# Mutations in a minibinder against RsmD

The target is the 16S rRNA (guanine(966)-N(2))-methyltransferase RsmD from Bacteroidota.

Target sequence: MRIVGGQYKGRQFTPGKSFKARPTTDMAKESLFNILQNKVDFEQITVLDLFSGTGSISFEFASRGCQDITSVEQNFHHHRFIQEVIAKLGERHIKAIKANAFVFVEKTAKTYDLIFADPPYDHKQFAEIPTVILSKEILKPGGLFILEHSKNYDFSNYTQFTEQRNYGSVHFSFFRK

Starting minibinder: SEEEVLKELKALFEKAVKEHPDYTDSEFDQELDKIGEEYGADKVSVSAFDDLLDYLFDLRKKQ

Modelled complex:
């Protein structure tokens, strides 16, 4: 995992091969954050990273000055990796939580300006994720939801859908509440 | 000790490889994570656990 912009640009942390063949590419991350810098003020938003994996997206937000990041990951080993990277960076604005994403969304009282989700492609509830997020108060009015997915999904029929951006096999669907 | 925990985890993980040939990579990763959390993975370094997982994913592909 490499951080591609901001104060941590160029810092690299290598997870094991089990973090496997479909990471968000450096190109896809760079392109995503180029779009986001025109849509949000990184220093002013609260961010939720669901299914955070290695924490790659969470660290990009922190690197660009976001001061309130919740990083949710269910996998014990992935969670430990995120905590080690936080410690190595001296990062103070990421709260790493080991939890099931749907349980967290149901139980949290906190609300967010931006929610990013990158669920496993074989997640049985993948297609339901936008409905779950957009129907709840967890995303503030006017908030931005971003879902990473494969070409096999099309969310353009959602009322809240605003655009999709594709970077090779990596697709981002954008939703505005 | 870390070495003893790694030996026990390796044996349990190799058993899981044999028992779940039809799991997807995600399902298998979740199974190994569950076993690791239950059987003391917090007592080994992140890098040592990574090396063990890498070995097991390679082992699974050879089946």
């Amino acid at each position: 995992m490499r951080i591609v912009g901001g104060q941590y640009k160029g810092r690299q942390f290598t997870p094991g091969k089990s973090f496997k063949a479909r990471p968000t590419t450096d190109m896809a991350k760079e392109s995503l954050f180029n779009i986001l810098q025109n849509k949000v003020d990184f220093e002013q938003i609260t961010v939720l990273d669901l299914f955070s994996g290695t924490g790659s997206i969470s660290f990009e937000f922190a690197s660009r000055g976001c001061q309130d990041i919740t990083s949710v990951e269910q996998n014990f080993h992935h969670h430990r990796f995120i905590q080690e990277v936080i410690a190595k960076l001296g990062e103070r604005h990421i709260k790493a939580i080991k939890a099931n994403a749907f349980v967290f969304v149901e139980k949290t009282a906190k609300t967010y300006d931006l929610i990013f989700a990158d669920p496993p492609y074989d997640h049985k509830q993948f297609a339901e994720i936008p409905t779950v997020i957009l129907s709840k108060e967890i995303l503030k009015p006017g908030g931005l939801f971003i879902l990473e997915h494969s070409k096999n999904y099309d969310f353009s029929n959602y009322t809240q859908f605003t655009e999709q951006r594709n970077y090779g096999s990596v697709h981002f669907s954008f939703f505005r509440k | 000790s870390e070495e003893e925990v790694l030996k026990e985890l390796k044996a349990l993980f190799e058993k899981a490889v044999k028992e779940h040939p039809d799991y997807t990579d995600s399902e298998f990763d979740q199974e190994l994570d569950k076993i690791g959390e239950e059987y003391g993975a917090d007592k080994v370094s992140v890098s040592a656990f990574d090396d063990l997982l890498d070995y097991l994913f390679d082992l699974r592909k050879k089946q």

All structures and binding effects here come from computation, not measurement.

## Step 1: phenylalanine in place of Leu53

Phenylalanine in place of the binder's Leu53 is predicted to worsen binding. Neither design adopts a reliable pose on the target, so contacts cannot explain this helix 3 result. The starting design remains the template, the best design so far.

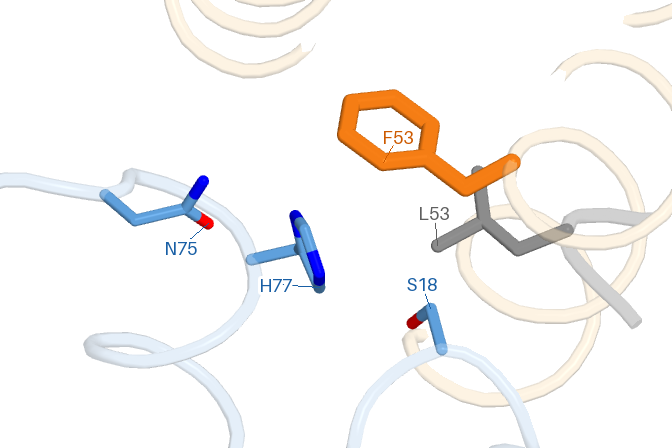
Phenylalanine (orange) in place of Leu53 (gray), with target Ser18, Asn75 and His77 (blue). In every panel, a dashed line is a polar contact in that particular model; only those that persist from model to model count as bonds in the text.

## Step 2: glutamate in place of Asp29

With glutamate in place of Asp29, the design is a far stronger predicted binder. It now docks confidently, and Glu29, in helix 2, hydrogen-bonds to target His78. The extra methylene plausibly brings the carboxylate within reach of the imidazole. This variant becomes the template.

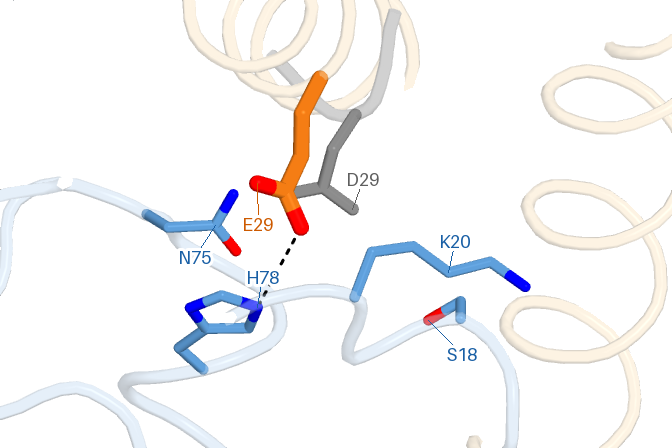
Glutamate in place of Asp29, with target Ser18, Lys20, Asn75 and His78.

## Step 3: arginine in place of Thr24

When arginine in place of Thr24 is compared with the template, its computed binding is far worse. The loop threonine rests against target Asp122. Arginine forms a salt bridge there but brings positive charge near target Lys124. Although binder Val46 gains a contact, Ser26, Gln30 and Phe57 lose contacts, suggesting a costly shift in pose. Threonine stays.

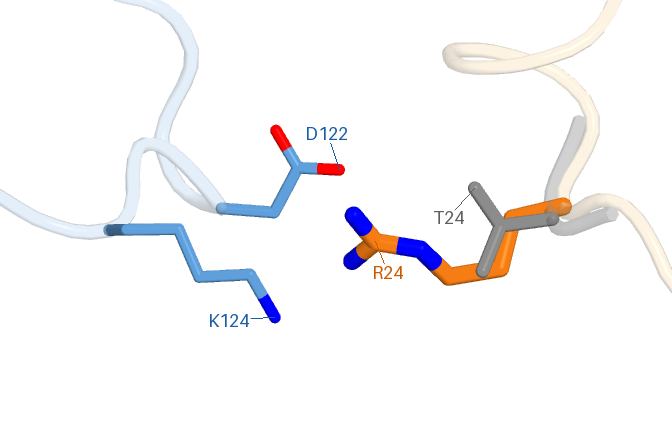
Arginine in place of Thr24, with target Asp122 and Lys124 and the old binder laid onto the new pose.

## Step 4: leucine in place of Phe57, glutamate in place of Asp58

For leucine in place of Phe57 with glutamate in place of Asp58, the prediction is far better binding. In helix 3, Leu57 keeps the packing against target Ser18 and Lys20, while Glu58 makes a salt bridge to that lysine, which the shorter aspartate lacks. Binder Ala41 loses a backbone hydrogen bond to target Arg80. The bridge may explain the gain, but neither mutation is tested alone. Both enter the template.

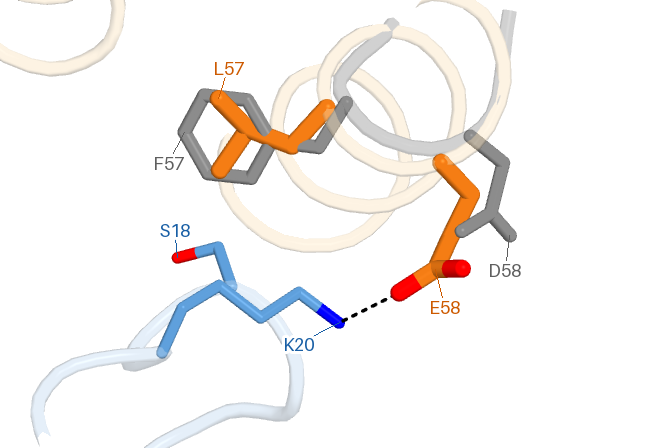
Leucine in place of Phe57 and glutamate in place of Asp58, with target Ser18 and Lys20.

## Step 5: aspartate in place of Glu37

Aspartate in place of Glu37 yields a much weaker predicted binder and is discarded. Either acid at this helix 2 position lies against target Phe76 and pairs with target Lys98. Elsewhere, binder Glu29 loses its bond to target His78, and binder Val46 meets target Arg80. The shorter side chain may keep its partners only by displacing the helix.

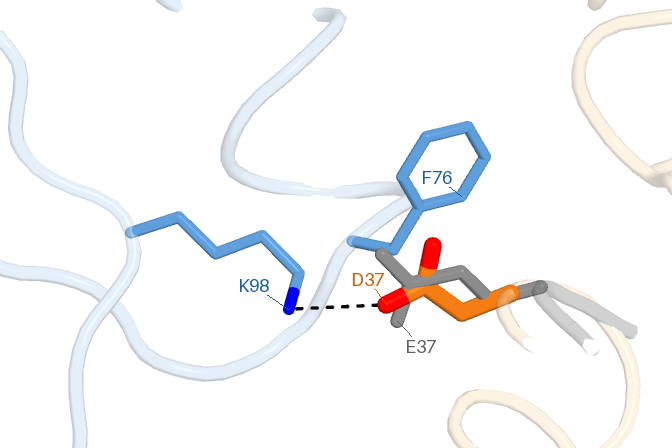
Aspartate in place of Glu37, with target Phe76 and Lys98.

## Step 6: glutamate in place of Asp22, lysine in place of Glu38, proline in place of Ser47

Set against the template, the variant with Glu22, Lys38 and Pro47 is judged far worse in predicted binding and no longer docks reliably. None of the replaced residues, in a loop, helix 2 and helix 3 respectively, touches the target consistently, so contacts offer no explanation. The template stands.

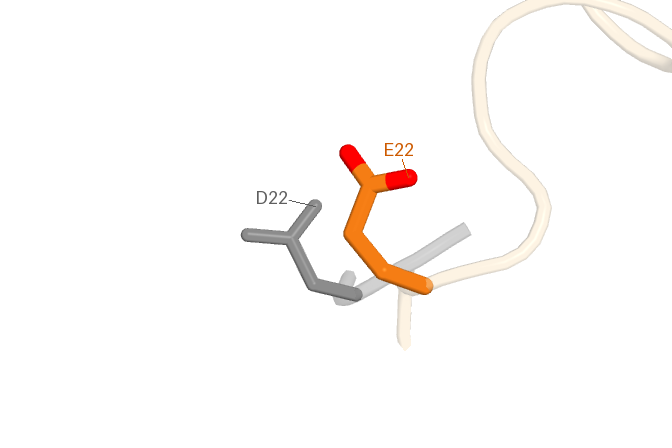
Glutamate in place of Asp22, with no target residue close enough to draw.

## Step 7: lysine in place of Gln30, alanine in place of Gly36, tryptophan in place of Asp50

For Lys30, Ala36 and Trp50 together, the computed verdict is far worse binding, with no dependable pose. In the template, Gln30 leans on target Gln74 and Gly36 has no steady partner. Asp50, in helix 3, hydrogen-bonds to the target's Lys17 and Ser18 backbone and its Ser18 and His77 side chains. A bulky indole is unlikely to reproduce that network, though its effect is not isolated. None is kept.

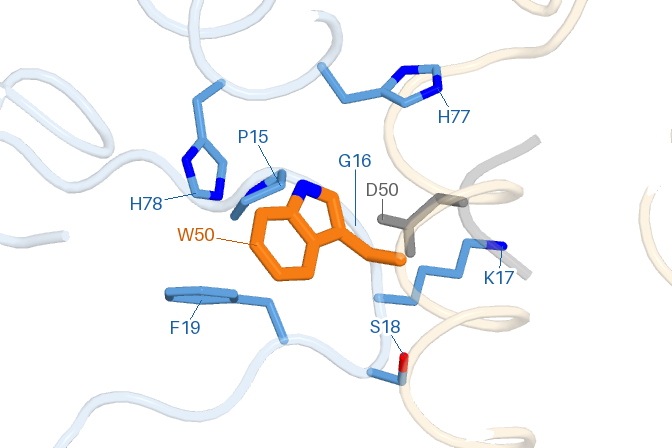
Tryptophan in place of Asp50, with target Pro15 through Phe19, His77 and His78.

## Step 8: asparagine in place of Thr24

Asparagine in place of Thr24 gives a binder predicted to be about as effective as the template. Threonine touches target Asp122 and Lys124, whereas asparagine touches only the aspartate and hydrogen-bonds to its backbone. The exchange appears even, and threonine is retained.

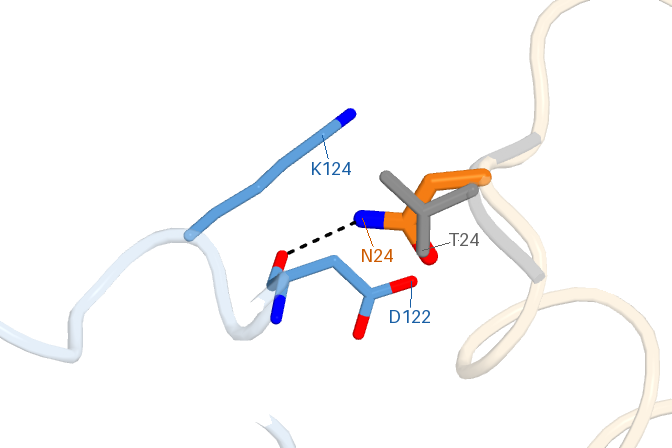
Asparagine in place of Thr24, with target Asp122 and Lys124.

## Step 9: asparagine in place of Ser1

Assessed against the template, asparagine in place of Ser1 has far worse modelled binding and is dropped. The pose becomes uncertain, which contacts do not explain, since the terminal serine has no lasting hold on the target.

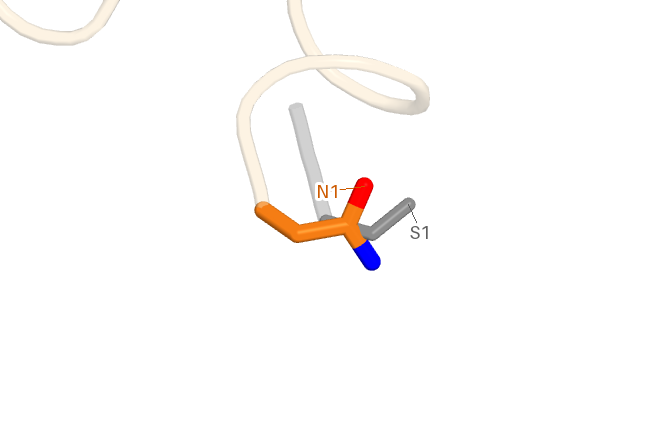
Asparagine in place of Ser1, with no target residue near enough to show.

## Step 10: tryptophan in place of Glu37, asparagine in place of Leu53

The prediction for Trp37 with Asn53 is far worse binding, without a trustworthy pose. Tryptophan cannot replace the salt bridge from Glu37 to target Lys98, and polar asparagine probably substitutes poorly for leucine against target Ser18 and His77. Either mutation could be responsible, and neither is adopted.

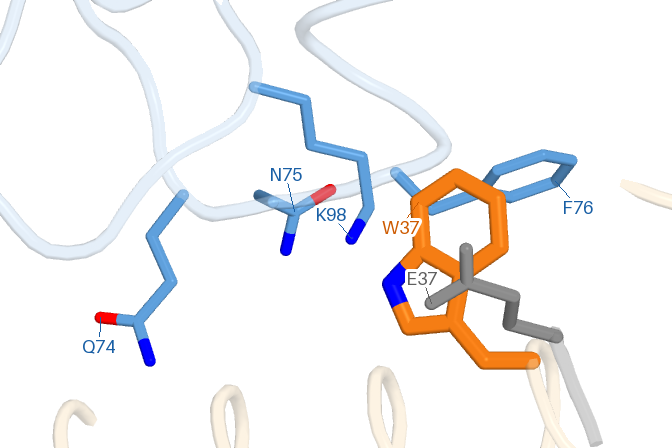
Tryptophan in place of Glu37, laid onto the earlier design's pose, with target Gln74, Asn75, Phe76 and Lys98.

## Step 11: asparagine in place of Tyr39, proline in place of Ser47, alanine in place of Leu56

Carrying Asn39, Pro47 and Ala56, the design is a stronger predicted binder and becomes the template. These positions in helices 2 and 3 make no steady target contact before or after, and binder Glu29 loses its bond to target His78, so the gain is unexplained. Pro47 also occurs in step 6, showing that a group's outcome need not apply to each member.

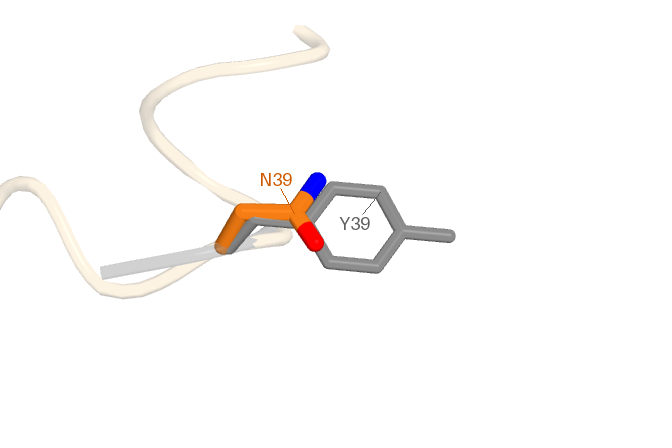
Asparagine in place of Tyr39, with no target residue within drawing distance.

## Step 12: aspartate in place of Ser26 and Gln30, lysine in place of Val46

The variant with Asp26, Asp30 and Lys46 is judged far worse than the template in computed binding, and its placement is uncertain. In helix 2, Ser26 sits against target Pro120 and hydrogen-bonds to target Asp122, while Gln30 meets target Gln74. Val46, in helix 3, only grazes the target. Added negative charge near target Asp122 may be repelled, but the mutations cannot be separated. All are discarded.

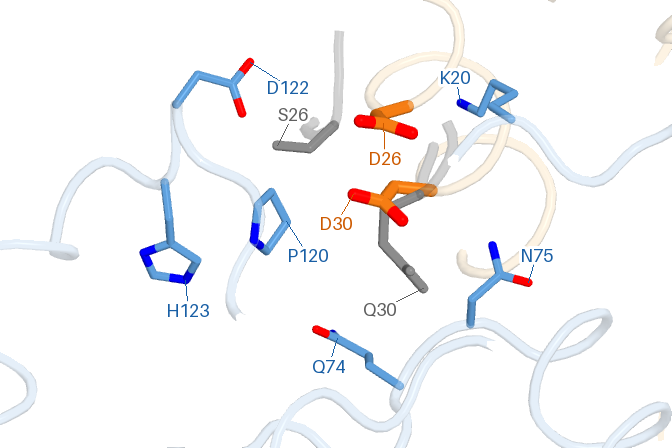
Aspartate in place of both Ser26 and Gln30, with target residues including Gln74, Pro120 and Asp122.

## Step 13: histidine in place of Asp25, tyrosine in place of Asp42

For His25 with Tyr42, the call is worse predicted binding. Histidine, in helix 2, keeps the backbone hydrogen bond to target Asp122 and removes a like-charge pairing. The loop tyrosine, like its predecessor, merely brushes target Phe76 and Arg80. Binder Glu29 regains target His78 and binder Phe49 reaches target Phe76, so the contacts do not account for the decline. The template is unchanged.

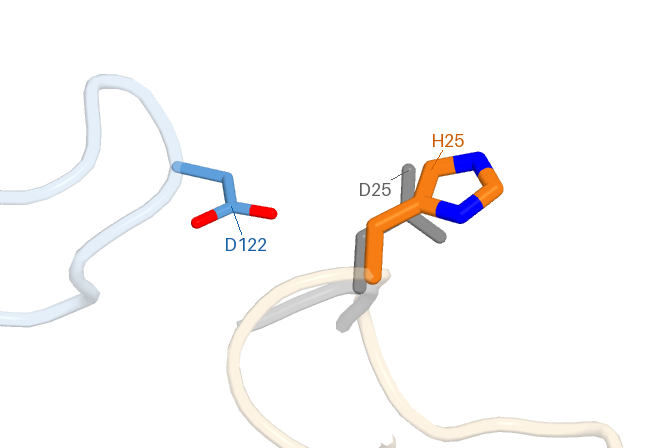
Histidine in place of Asp25, with target Asp122.

## Step 14: threonine in place of Phe49

Threonine in place of Phe49 makes a far weaker predicted binder with no settled pose. The helix 3 phenylalanine lies against target His77. A small, β-branched residue probably loses that packing and may also weaken the fold. Phenylalanine stays.

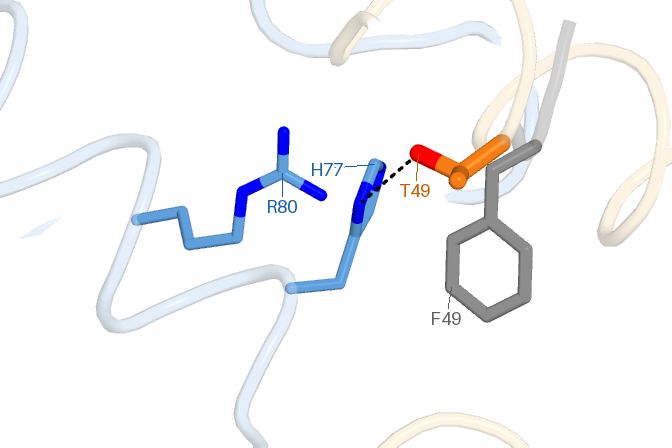
Threonine in place of Phe49, with target His77 and Arg80.

## Step 15: glycine in place of Ala41, phenylalanine in place of Leu57

Compared with the template, the variant with Gly41 and Phe57 is judged worse in modelled binding. Loop position 41 trades packing against target Phe76 for a backbone hydrogen bond to target Arg80, and Phe57 lacks leucine's contacts with target Ser18 and Lys20. Binder Asp42, Val44 and Val46 gain contacts while Thr24, Asp25 and Ser26 lose some, suggesting an unfavorable tilt. Neither mutation is kept.

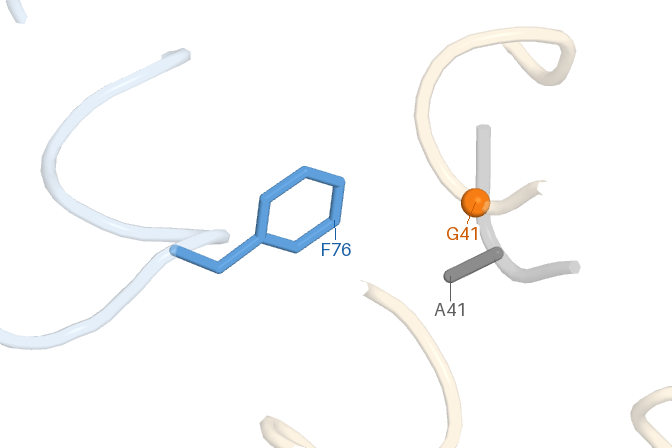
Glycine in place of Ala41, with target Phe76.

## Step 16: phenylalanine in place of Ser26, glutamate in place of Asp42

For Phe26 with Glu42, the computed result is worse binding. Phenylalanine packs against target Pro120 and His123 but forfeits serine's hydrogen bonds to target Asp122, while Glu42 settles against target Phe76. Binder Gln30, Val44 and Val46 gain contacts, apparently too little to offset further losses at Thr24, Asp25 and Glu27. The template is retained.

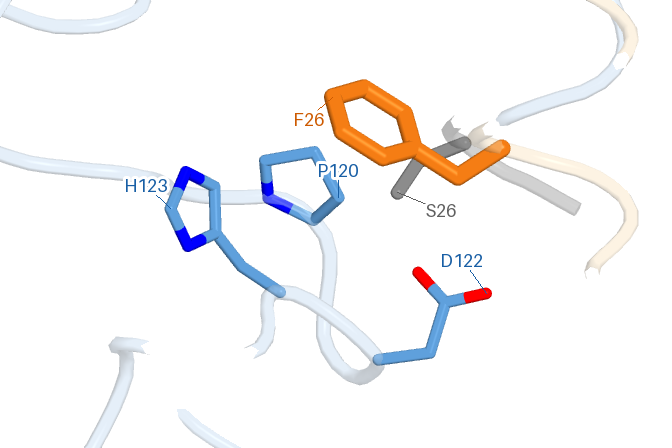
Phenylalanine in place of Ser26, with target Pro120, Asp122 and His123.

## The resulting design

The best design arises in step 11 and carries Glu29, Asn39, Pro47, Ala56, Leu57 and Glu58. It has a confidently modelled interface and is predicted to bind far better than the start.

Final minibinder: SEEEVLKELKALFEKAVKEHPDYTDSEFEQELDKIGEENGADKVSVPAFDDLLDYALELRKKQ

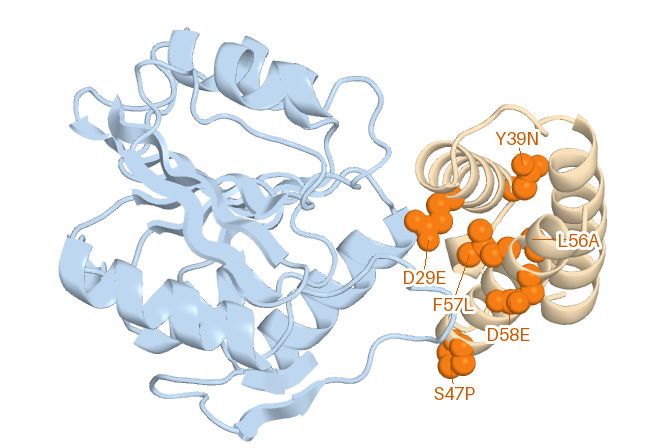
The final complex, with the target pale blue, the binder pale orange and side chains differing from the start as orange spheres.

The predictions favor binder acids facing the target's lysines: Glu27 at target Lys124, Glu37 at target Lys98, and Asp54 and Glu58 at target Lys20. Length matters, since glutamate outperforms aspartate at binder positions 29 and 37, although Glu29 ends without a steady contact.

They also favor compact hydrogen-bonding residues: binder Ser26 at target Asp122, binder Asp50 at target Lys17, Ser18 and His77, and the untested binder Asp33 at the backbone of target Phe76 and His77. Neutral, polar threonine or asparagine suits binder position 24. Nonpolar packing comes from the binder's Ala41, Phe49, Leu53 and Leu57, which together cover target Phe76, His77, Ser18 and Lys20.

The predictions argue against arginine at binder position 24, threonine at 49, asparagine at 1 and, in the starting design, phenylalanine at 53. On the weaker evidence of combined mutations, they also disfavor bulk at 26, 37 or 50, added acid at 26 and 30, and gaining contact with target Arg80 at the expense of the target loop around Asp122.